The target is a bacterial N-acetyltransferase domain-containing protein.

Target sequence: MDETITCTWRDPLTDEEMVGLVRSHGGDAVAGWWDKVRTHSLGWVAARDGDGLLVGFVNVAWDGQDHAFLLDTKTRGSHQHRGIGTAVVQVAAAHARAAGCEWLHVDFEPHLRDFYFTACGFRPTDAGLIHLHSTP

Starting minibinder: MKPEISVYPGGDAEVIADGQRFMLLVRRVGDRLRVTASRNEDADDLSKSELRRFTVDSIDELPDRLSEALDVDDEELIDALVEAVDEAARQ

This is the structural model for those sequences.
């Protein structure tokens, strides 16, 4: 039986839905974080199953011009390995392109290299992070 | 009608036909191909995309599976969708 997933750009989300998605794969959920973050987003993608359950998510931040940043890709634990993560990224990239962005950026933990470079098609490049809560 | 096929690195493809956009994501899973596909009846409106996912053992299964998943019966369009998936799978 084929599964139907609907991806919707800028779909309204409740705190409860977001908390449920994060907790489904063992993450620490903090209520209210999305309300703060979305005010700085170009947009986001919500993926829902046939019952309306939130099963996938990705946020797109941007500088208002050429650069978009893919953040917080999430797939519900019960729906992992079904291509939902790749699908929400594909839809996000299409919207960033339509908004006039030249580059979509991502950074990720090493175990996600195959997902982002192979499944999603991101090109490797040099990037850097400073951990702002680090002690010298 | 002349479908336009674009194939991107990483197994993404798009087909534009008659003002519609078909997005195709192709991934090899073992010996099989997993296809995630959508049809937007307005190529310029991607705000809501209904994704259908299926898995095939061989390319020979693609015409029927794509026709069913995307509700398409135009033979030339189905051929373009099959070509797009086949090329994407070779990435």
């Amino acid at each position: 039986m084929d599964e139907t997933i609907t991806c919707t750009w800028r779909d309204p989300l409740t705190d409860e839905e977001m908390v449920g998605l994060v907790r489904s794969h063992g993450g620490d959920a903090v209520a209210g974080w999305w309300d703060k973050v979305r005010t700085h987003s170009l947009g986001w993608v919500a993926a829902r199953d046939g019952d309306g359950l939130l099963v996938g998510f990705v946020n797109v931040a941007w500088d208002g011009q050429d650069h978009a940043f893919l953040l917080d890709t999430k797939t519900r634990g019960s729906h992992q390995h079904r291509g939902i993560g790749t699908a929400v990224v594909q839809v996000a990239a299409a919207h960033a392109r339509a908004a006039g962005c030249e580059w979509l950026h991502v950074d990720f933990e090493p175990h996600l290299r195959d997902f982002y470079f192979t499944a999603c098609g991101f090109r490797p490049t040099d990037a850097g992070l400073i951990h702002l809560h680090s002690t010298p | 009608m002349k479908p336009e096929i674009s194939v991107y690195p990483g197994g993404d493809a798009e087909v534009i036909a008659d003002g519609q956009r078909f997005m195709l994501l192709v991934r090899r899973v073992g010996d099989r191909l997993r296809v995630t596909a959508s049809r937007n009846e307005d190529a310029d409106d991607l705000s809501k995309s209904e994704l259908r996912r299926f898995t095939v053992d061989s390319i020979d299964e693609l015409p029927d599976r794509l026709s069913e998943a995307l509700d398409v019966d135009d033979e030339e369009l189905i051929d373009a969708l099959v070509e797009a998936v086949d090329e994407a799978a070779r990435q």

All structures and binding changes here come from computer modelling, not measurement.

What does L46Y do? L46 lies in a binder loop, and the starting design has no reliable pose from which to read its contacts.

Prediction: The change is predicted to stabilize the complex, and this variant becomes the parent. Y46 packs against target H95, where its broad ring may provide a foothold.

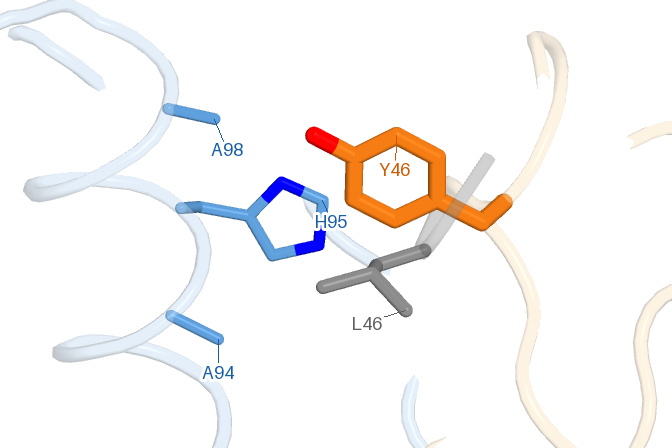
L46Y near target A94, H95 and A98, with the old side chain gray, the new one orange and target residues blue. Throughout, dashed lines are the polar contacts of just the one model drawn; the description keeps to bonds found in a majority of the models.

Binder L25, in the third strand, rests against target Q90. What follows from L25N?

Prediction: Predicted binding is far weaker, with no credible docking, so L25 stays. A polar amide is probably a poor substitute for leucine's nonpolar surface against this helix.

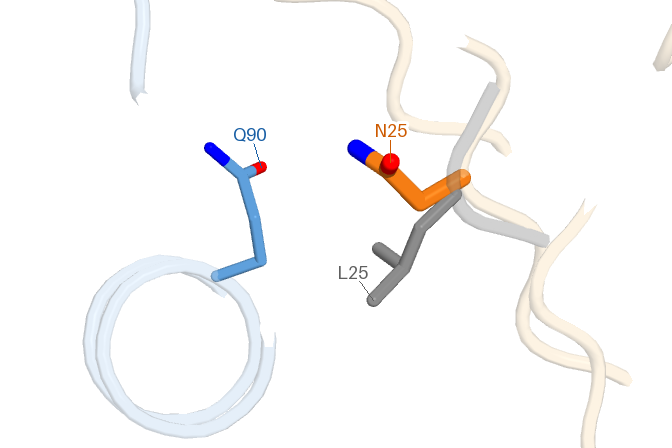
L25N beside target Q90, overlaid on the parent's pose.

Binder loop residue S47 makes a backbone hydrogen bond with target W9. How does S47T compare?

Prediction: The variant ranks about level and is not kept. The backbone bond survives, as it needs no particular side chain. Binder R53 gains a hydrogen bond to the backbone of target G83, without evident benefit.

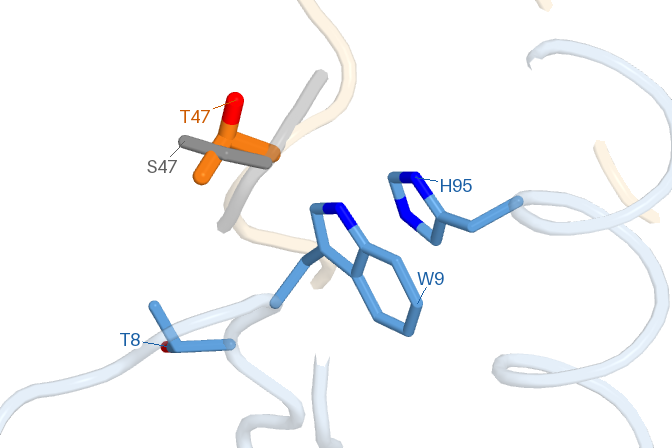
S47T with target T8, W9 and H95.

What happens with K48F, at a binder loop position that packs against target T6?

Prediction: This change is predicted to destabilize the complex severely and is dropped. The binder's placement becomes uncertain, perhaps because a rigid ring suits this polar strand edge less than flexible lysine does.

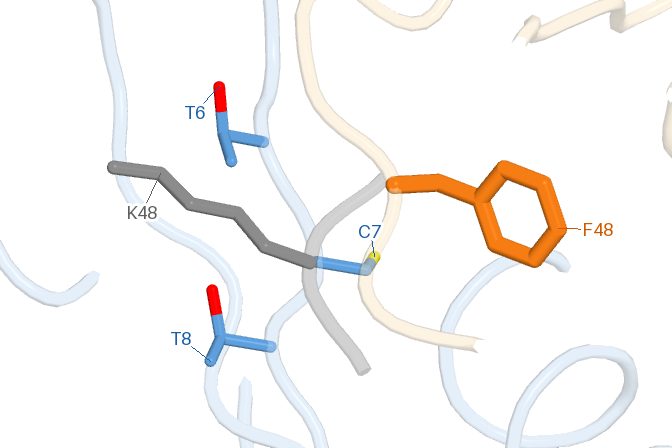
K48F near target T6, C7 and T8, overlaid on the parent's pose.

L51, in the binder's fifth strand, pairs its backbone with target I5 and packs against target C7. What about L51F?

Prediction: The variant is far superior by the score and becomes the parent. The strand pairing slides by two residues: F51 now pairs with target C7, and binder S49 replaces S47 opposite target W9. The ring packs against target C7, V91 and H95, probably filling the space between strand and helix better than leucine.

In the shifted pose, binder D12 and M23 reach target A94, and binder E14 forms a salt bridge with target R97. Binder Y46 leaves target H95, and binder K48 leaves target T6.

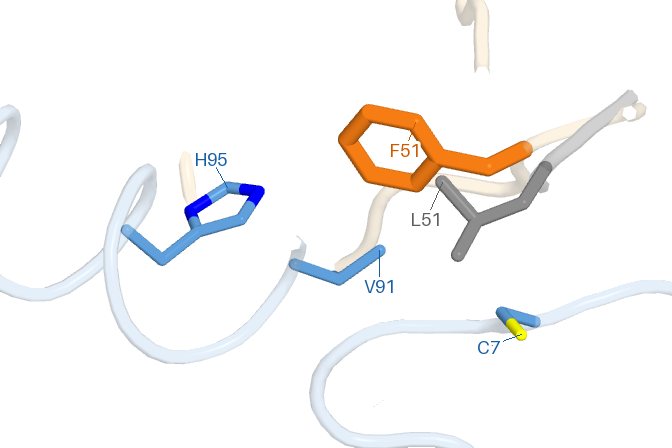
L51F with target C7, V91 and H95, the old binder overlaid on the new pose.

Further along that strand, binder R53 hydrogen-bonds to the backbone of target R82 and G83. How does R53I fare?

Prediction: It gives a much poorer predicted binder, so R53 remains. I53 pairs with the backbone of target E3 and packs against target I5, while binder M23 loses target A94. The new contacts apparently cannot replace arginine's long, polar reach.

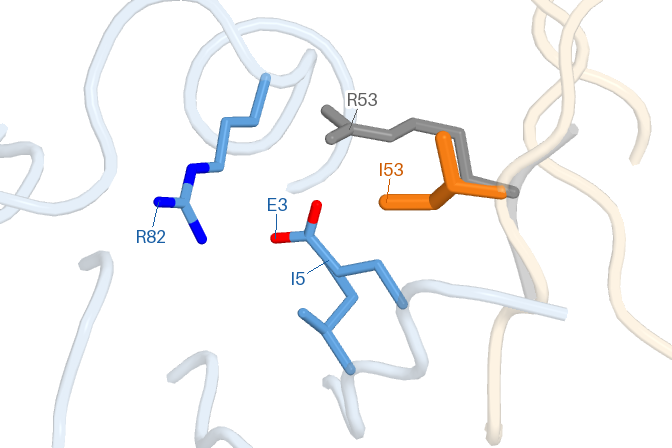
R53I with target E3, I5 and R82, the old binder overlaid on the new pose.

Binder S49 pairs with the backbone of target W9 and hydrogen-bonds to target H95. What is the effect of S49L?

Prediction: The variant ranks far lower, lacks a dependable pose and is discarded. Leucine has no hydroxyl to offer the histidine and may crowd the paired strands.

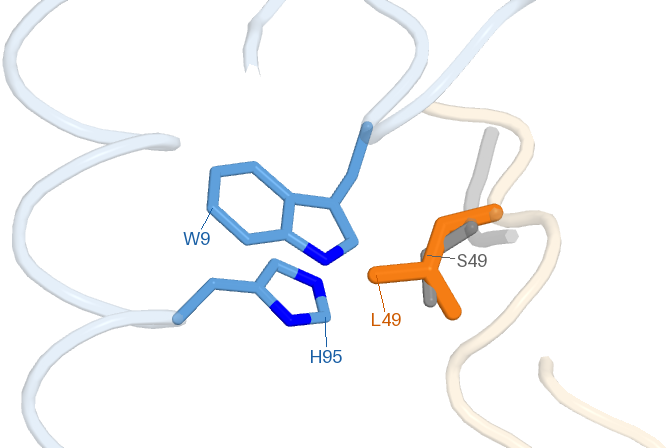
S49L near target W9 and H95, overlaid on the parent's pose.

T36, in the binder's fourth strand, only grazes target V91. What does T36W do?

Prediction: Predicted binding is essentially unchanged, and the parent stands. W36 packs against target I5, T6, C7 and A87, and binder R52 meets target T6. However, binder F51, R27 and Y46 lose contacts with target H95, A119 and R10, respectively, so gains and losses may cancel.

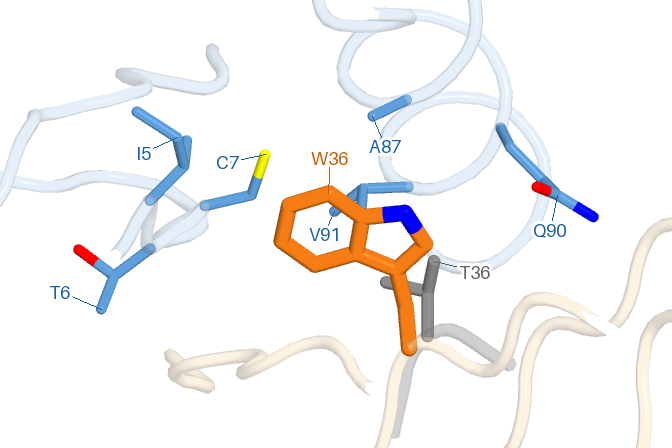
T36W among target I5, T6, C7, A87, Q90 and V91.

What if R34N, K48M and F51Y come together? Binder R34 skims target G83 and T86. Binder K48 now packs against target T8 and D11, forming a salt bridge with the latter, and binder F51 contacts target C7, V91 and H95.

Prediction: The variant is far inferior by the score, has no clear docking and is set aside. Losing the salt bridge or burying a hydroxyl could be responsible, but the changes cannot be separated.

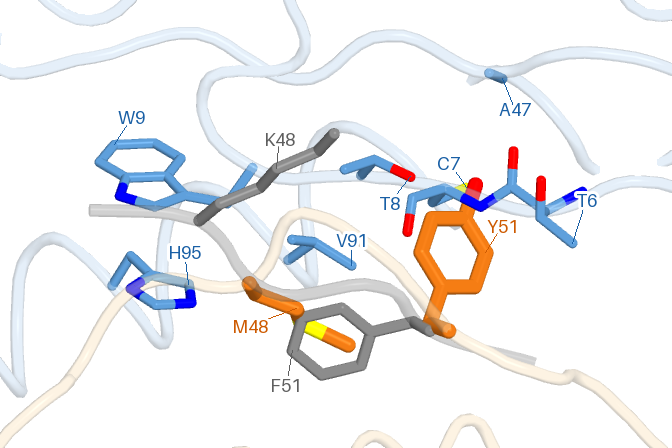
K48M and F51Y near target T6–W9, A47, V91 and H95, overlaid on the parent's pose.

In the current parent, binder S47 merely brushes target W9 and R10. How does S47T fare in this setting?

Prediction: The ranking hardly moves, and serine stays. Threonine makes the same faint contacts, suggesting that its extra methyl finds little to do.

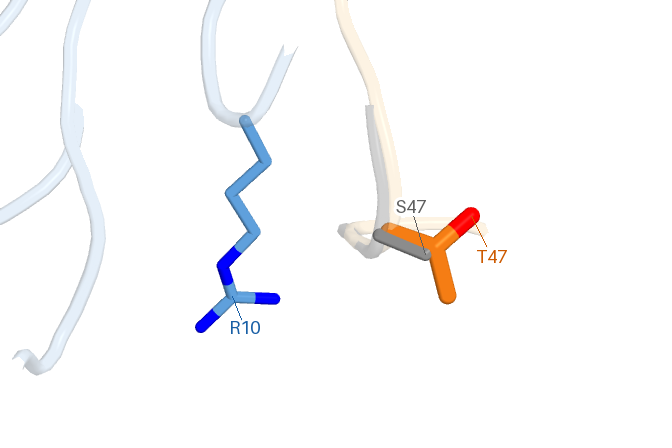
S47T beside target R10.

Binder G10 sits in a loop, in marginal contact with target Q90. What comes of G10L?

Prediction: Predicted binding is much weaker, and the change is dropped. L10 only grazes target Q90, C120 and G121, while binder D12, R27 and Y46 lose contacts with target A94, A119 and R10, respectively. Leucine seems to disturb the fit without adding useful packing.

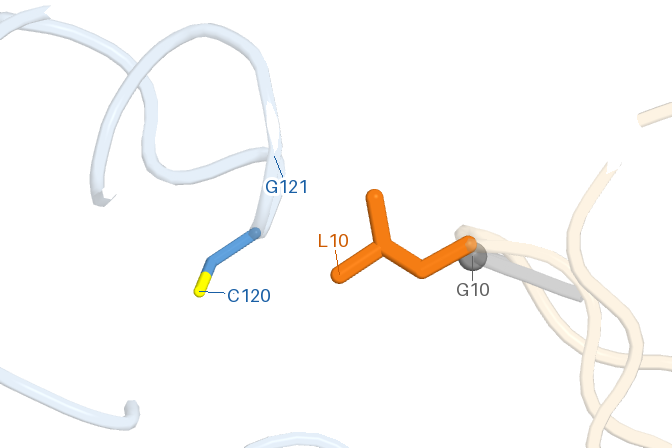
G10L near target C120 and G121.

How do S49T, E50R and F51L act together? Binder S49 and F51 pair with target W9 and C7 and both contact target H95, while binder E50 lightly touches target T6, C7 and T8.

Prediction: They are predicted to destabilize the complex greatly and are not kept. The strand slips back to its earlier alignment, with T49 opposite target C7 and L51 opposite target I5. The old contacts of binder Y46, S47 and K48 return, while the gains at target A94 and R97 vanish. This fits phenylalanine setting the alignment, though the other changes may contribute.

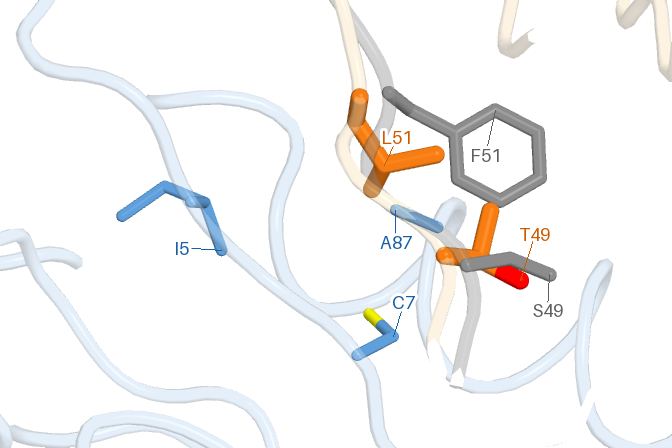
F51L and S49T with target I5, C7 and A87, the old binder overlaid on the new pose.

What about G11S, D12Q and R21S? Binder G11 and R21 lie at the fringes of target Q90 and H95, respectively. Binder D12 packs against target A94 and forms a salt bridge with target R97.

Prediction: The variant ranks lower, so the parent holds. Q12 keeps the packing and hydrogen-bonds to target R97 and the Q90 backbone, but neither it nor binder E14 now makes a salt bridge to target R97. Weaker charge pairing is a plausible cause, although no change is tested alone.

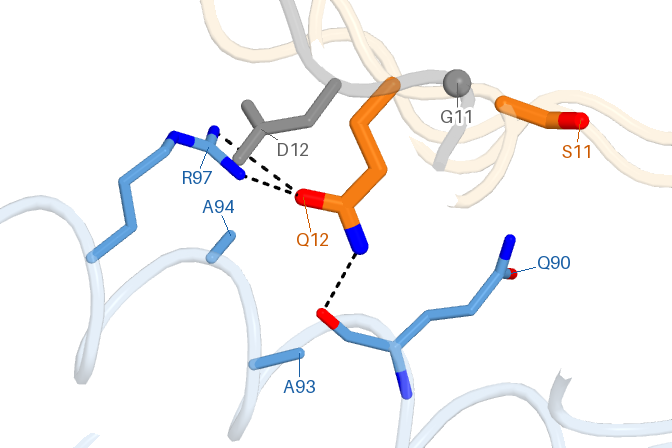
D12Q and G11S with target Q90, A93, A94 and R97.

What results from G11L, K48F and F51T? Binder G11 brushes target Q90, binder K48 contacts target T8 and D11, and binder F51 sits against target C7, V91 and H95.

Prediction: This is a far poorer predicted binder, with no trustworthy pose, and it is discarded. Losing both the lysine's charge and the ring at 51 may explain it, though each change's share is unknown.

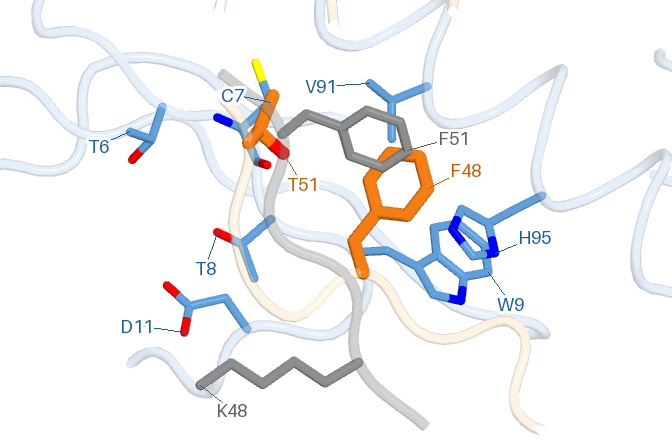
K48F and F51T near target T6–W9, D11, V91 and H95, overlaid on the parent's pose.

Binder Y8 packs against target R97, binder L25 covers target Q90, V91 and A94, and binder S47 skims target W9 and R10. How do Y8Q, L25V and S47H compare?

Prediction: The variant is much inferior by the score and is dropped. No convincing pose emerges. Smaller side chains at 8 and 25 could leave the target helix poorly covered, but H47 may also matter.

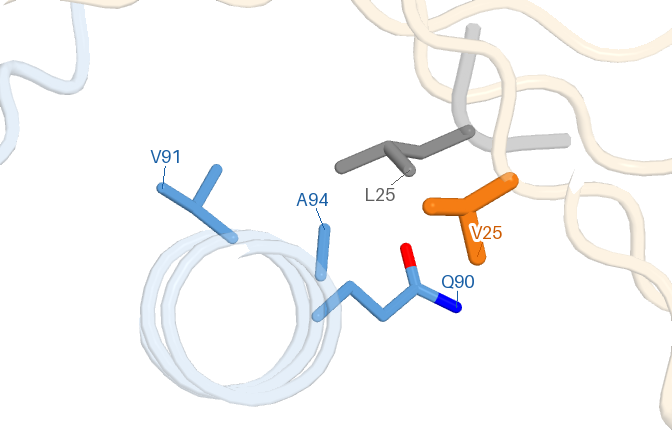
L25V with target Q90, V91 and A94.

What do K48M, F51V and R53Y do? These binder positions currently contact target T8 and D11, the C7–V91–H95 patch, and the R82–G83 backbone, respectively.

Prediction: Predicted binding is far weaker, docking is unresolved, and the parent remains. The variant removes two positive charges and shrinks a central side chain, any of which might be costly.

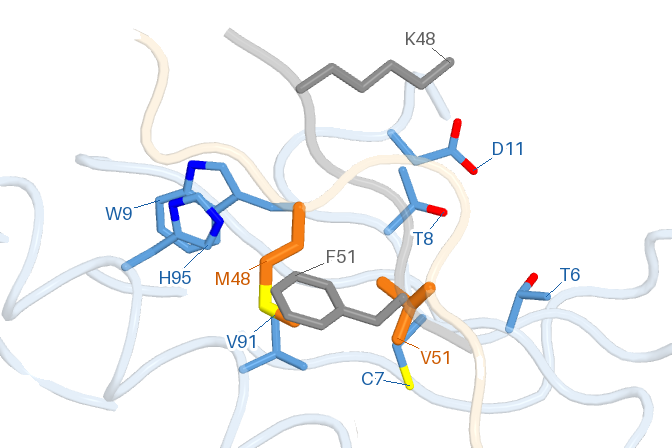
K48M and F51V near target T6–W9, D11, V91 and H95, overlaid on the parent's pose.

What follows from G10R, R27Q and E50F? Binder G10 grazes target Q90, binder R27 packs against target A119 and hydrogen-bonds to its backbone, and binder E50 brushes target T6, C7 and T8.

Prediction: The variant ranks higher and becomes the parent. R10 of the binder packs against target G121, Q27 hydrogen-bonds to target T86, and F50 packs against target T6. Binder R53 trades its bond to target G83 for packing against target I5, and binder Y46 loses its bond to target R10. Firmer contacts around the rim may help, but no single change can be credited.

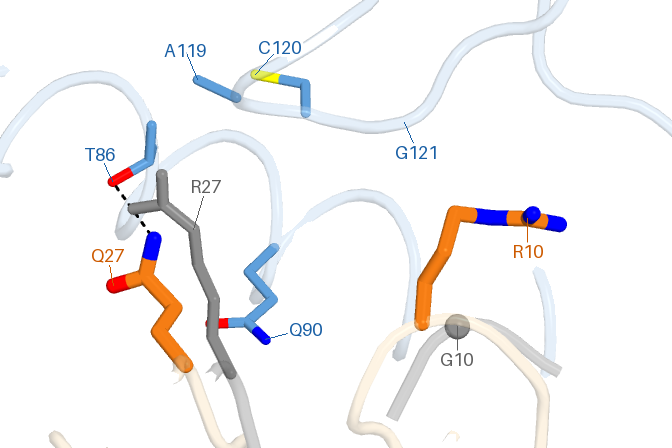
R27Q and G10R with target T86, Q90, A119, C120 and G121.

In this parent, binder S49 still bonds to target W9 and H95. What does S49L do here?

Prediction: It is again predicted to destabilize the complex severely, leaving no reliable pose, and is not kept. The repeat suggests that this site suits a small hydrogen-bonding side chain.

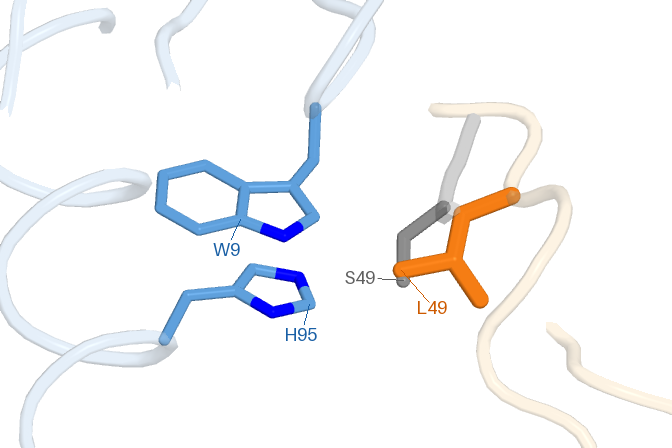
S49L beside target W9 and H95, overlaid on the parent's pose.

The best design carries G10R, R27Q, L46Y, E50F and L51F. It ranks far above the start and has a confidently modelled interface.

Final sequence: MKPEISVYPRGDAEVIADGQRFMLLVQRVGDRLRVTASRNEDADDYSKSFFRRFTVDSIDELPDRLSEALDVDDEELIDALVEAVDEAARQ

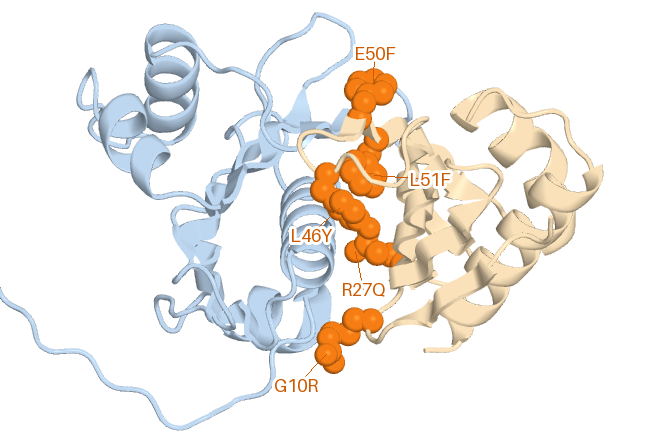
The final complex, with the target pale blue, the binder pale orange and side chains that differ from the start as orange spheres.

The predictions favor a binder that pairs a strand with target C7 and W9 while covering the neighboring helix. On that strand, they favor phenylalanine at binder 51 against target C7, V91 and H95, serine at 49 to bond with target H95, and arginine at 53. Along the target helix, they favor nonpolar L25 and M23 from the binder over the Q90–H95 stretch, with binder Y8 and acidic D12 and E14 around target R97. Tyrosine at binder 46 helps initially and ends up against target A98, while R10, Q27 and F50 on the binder are supported only as a group.

The predictions argue against leucine at binder 10 or 49, asparagine at 25, phenylalanine at 48, isoleucine at 53, and combinations that replace F51. Extra contacts, like those of binder W36, bring no predicted gain when existing ones are lost.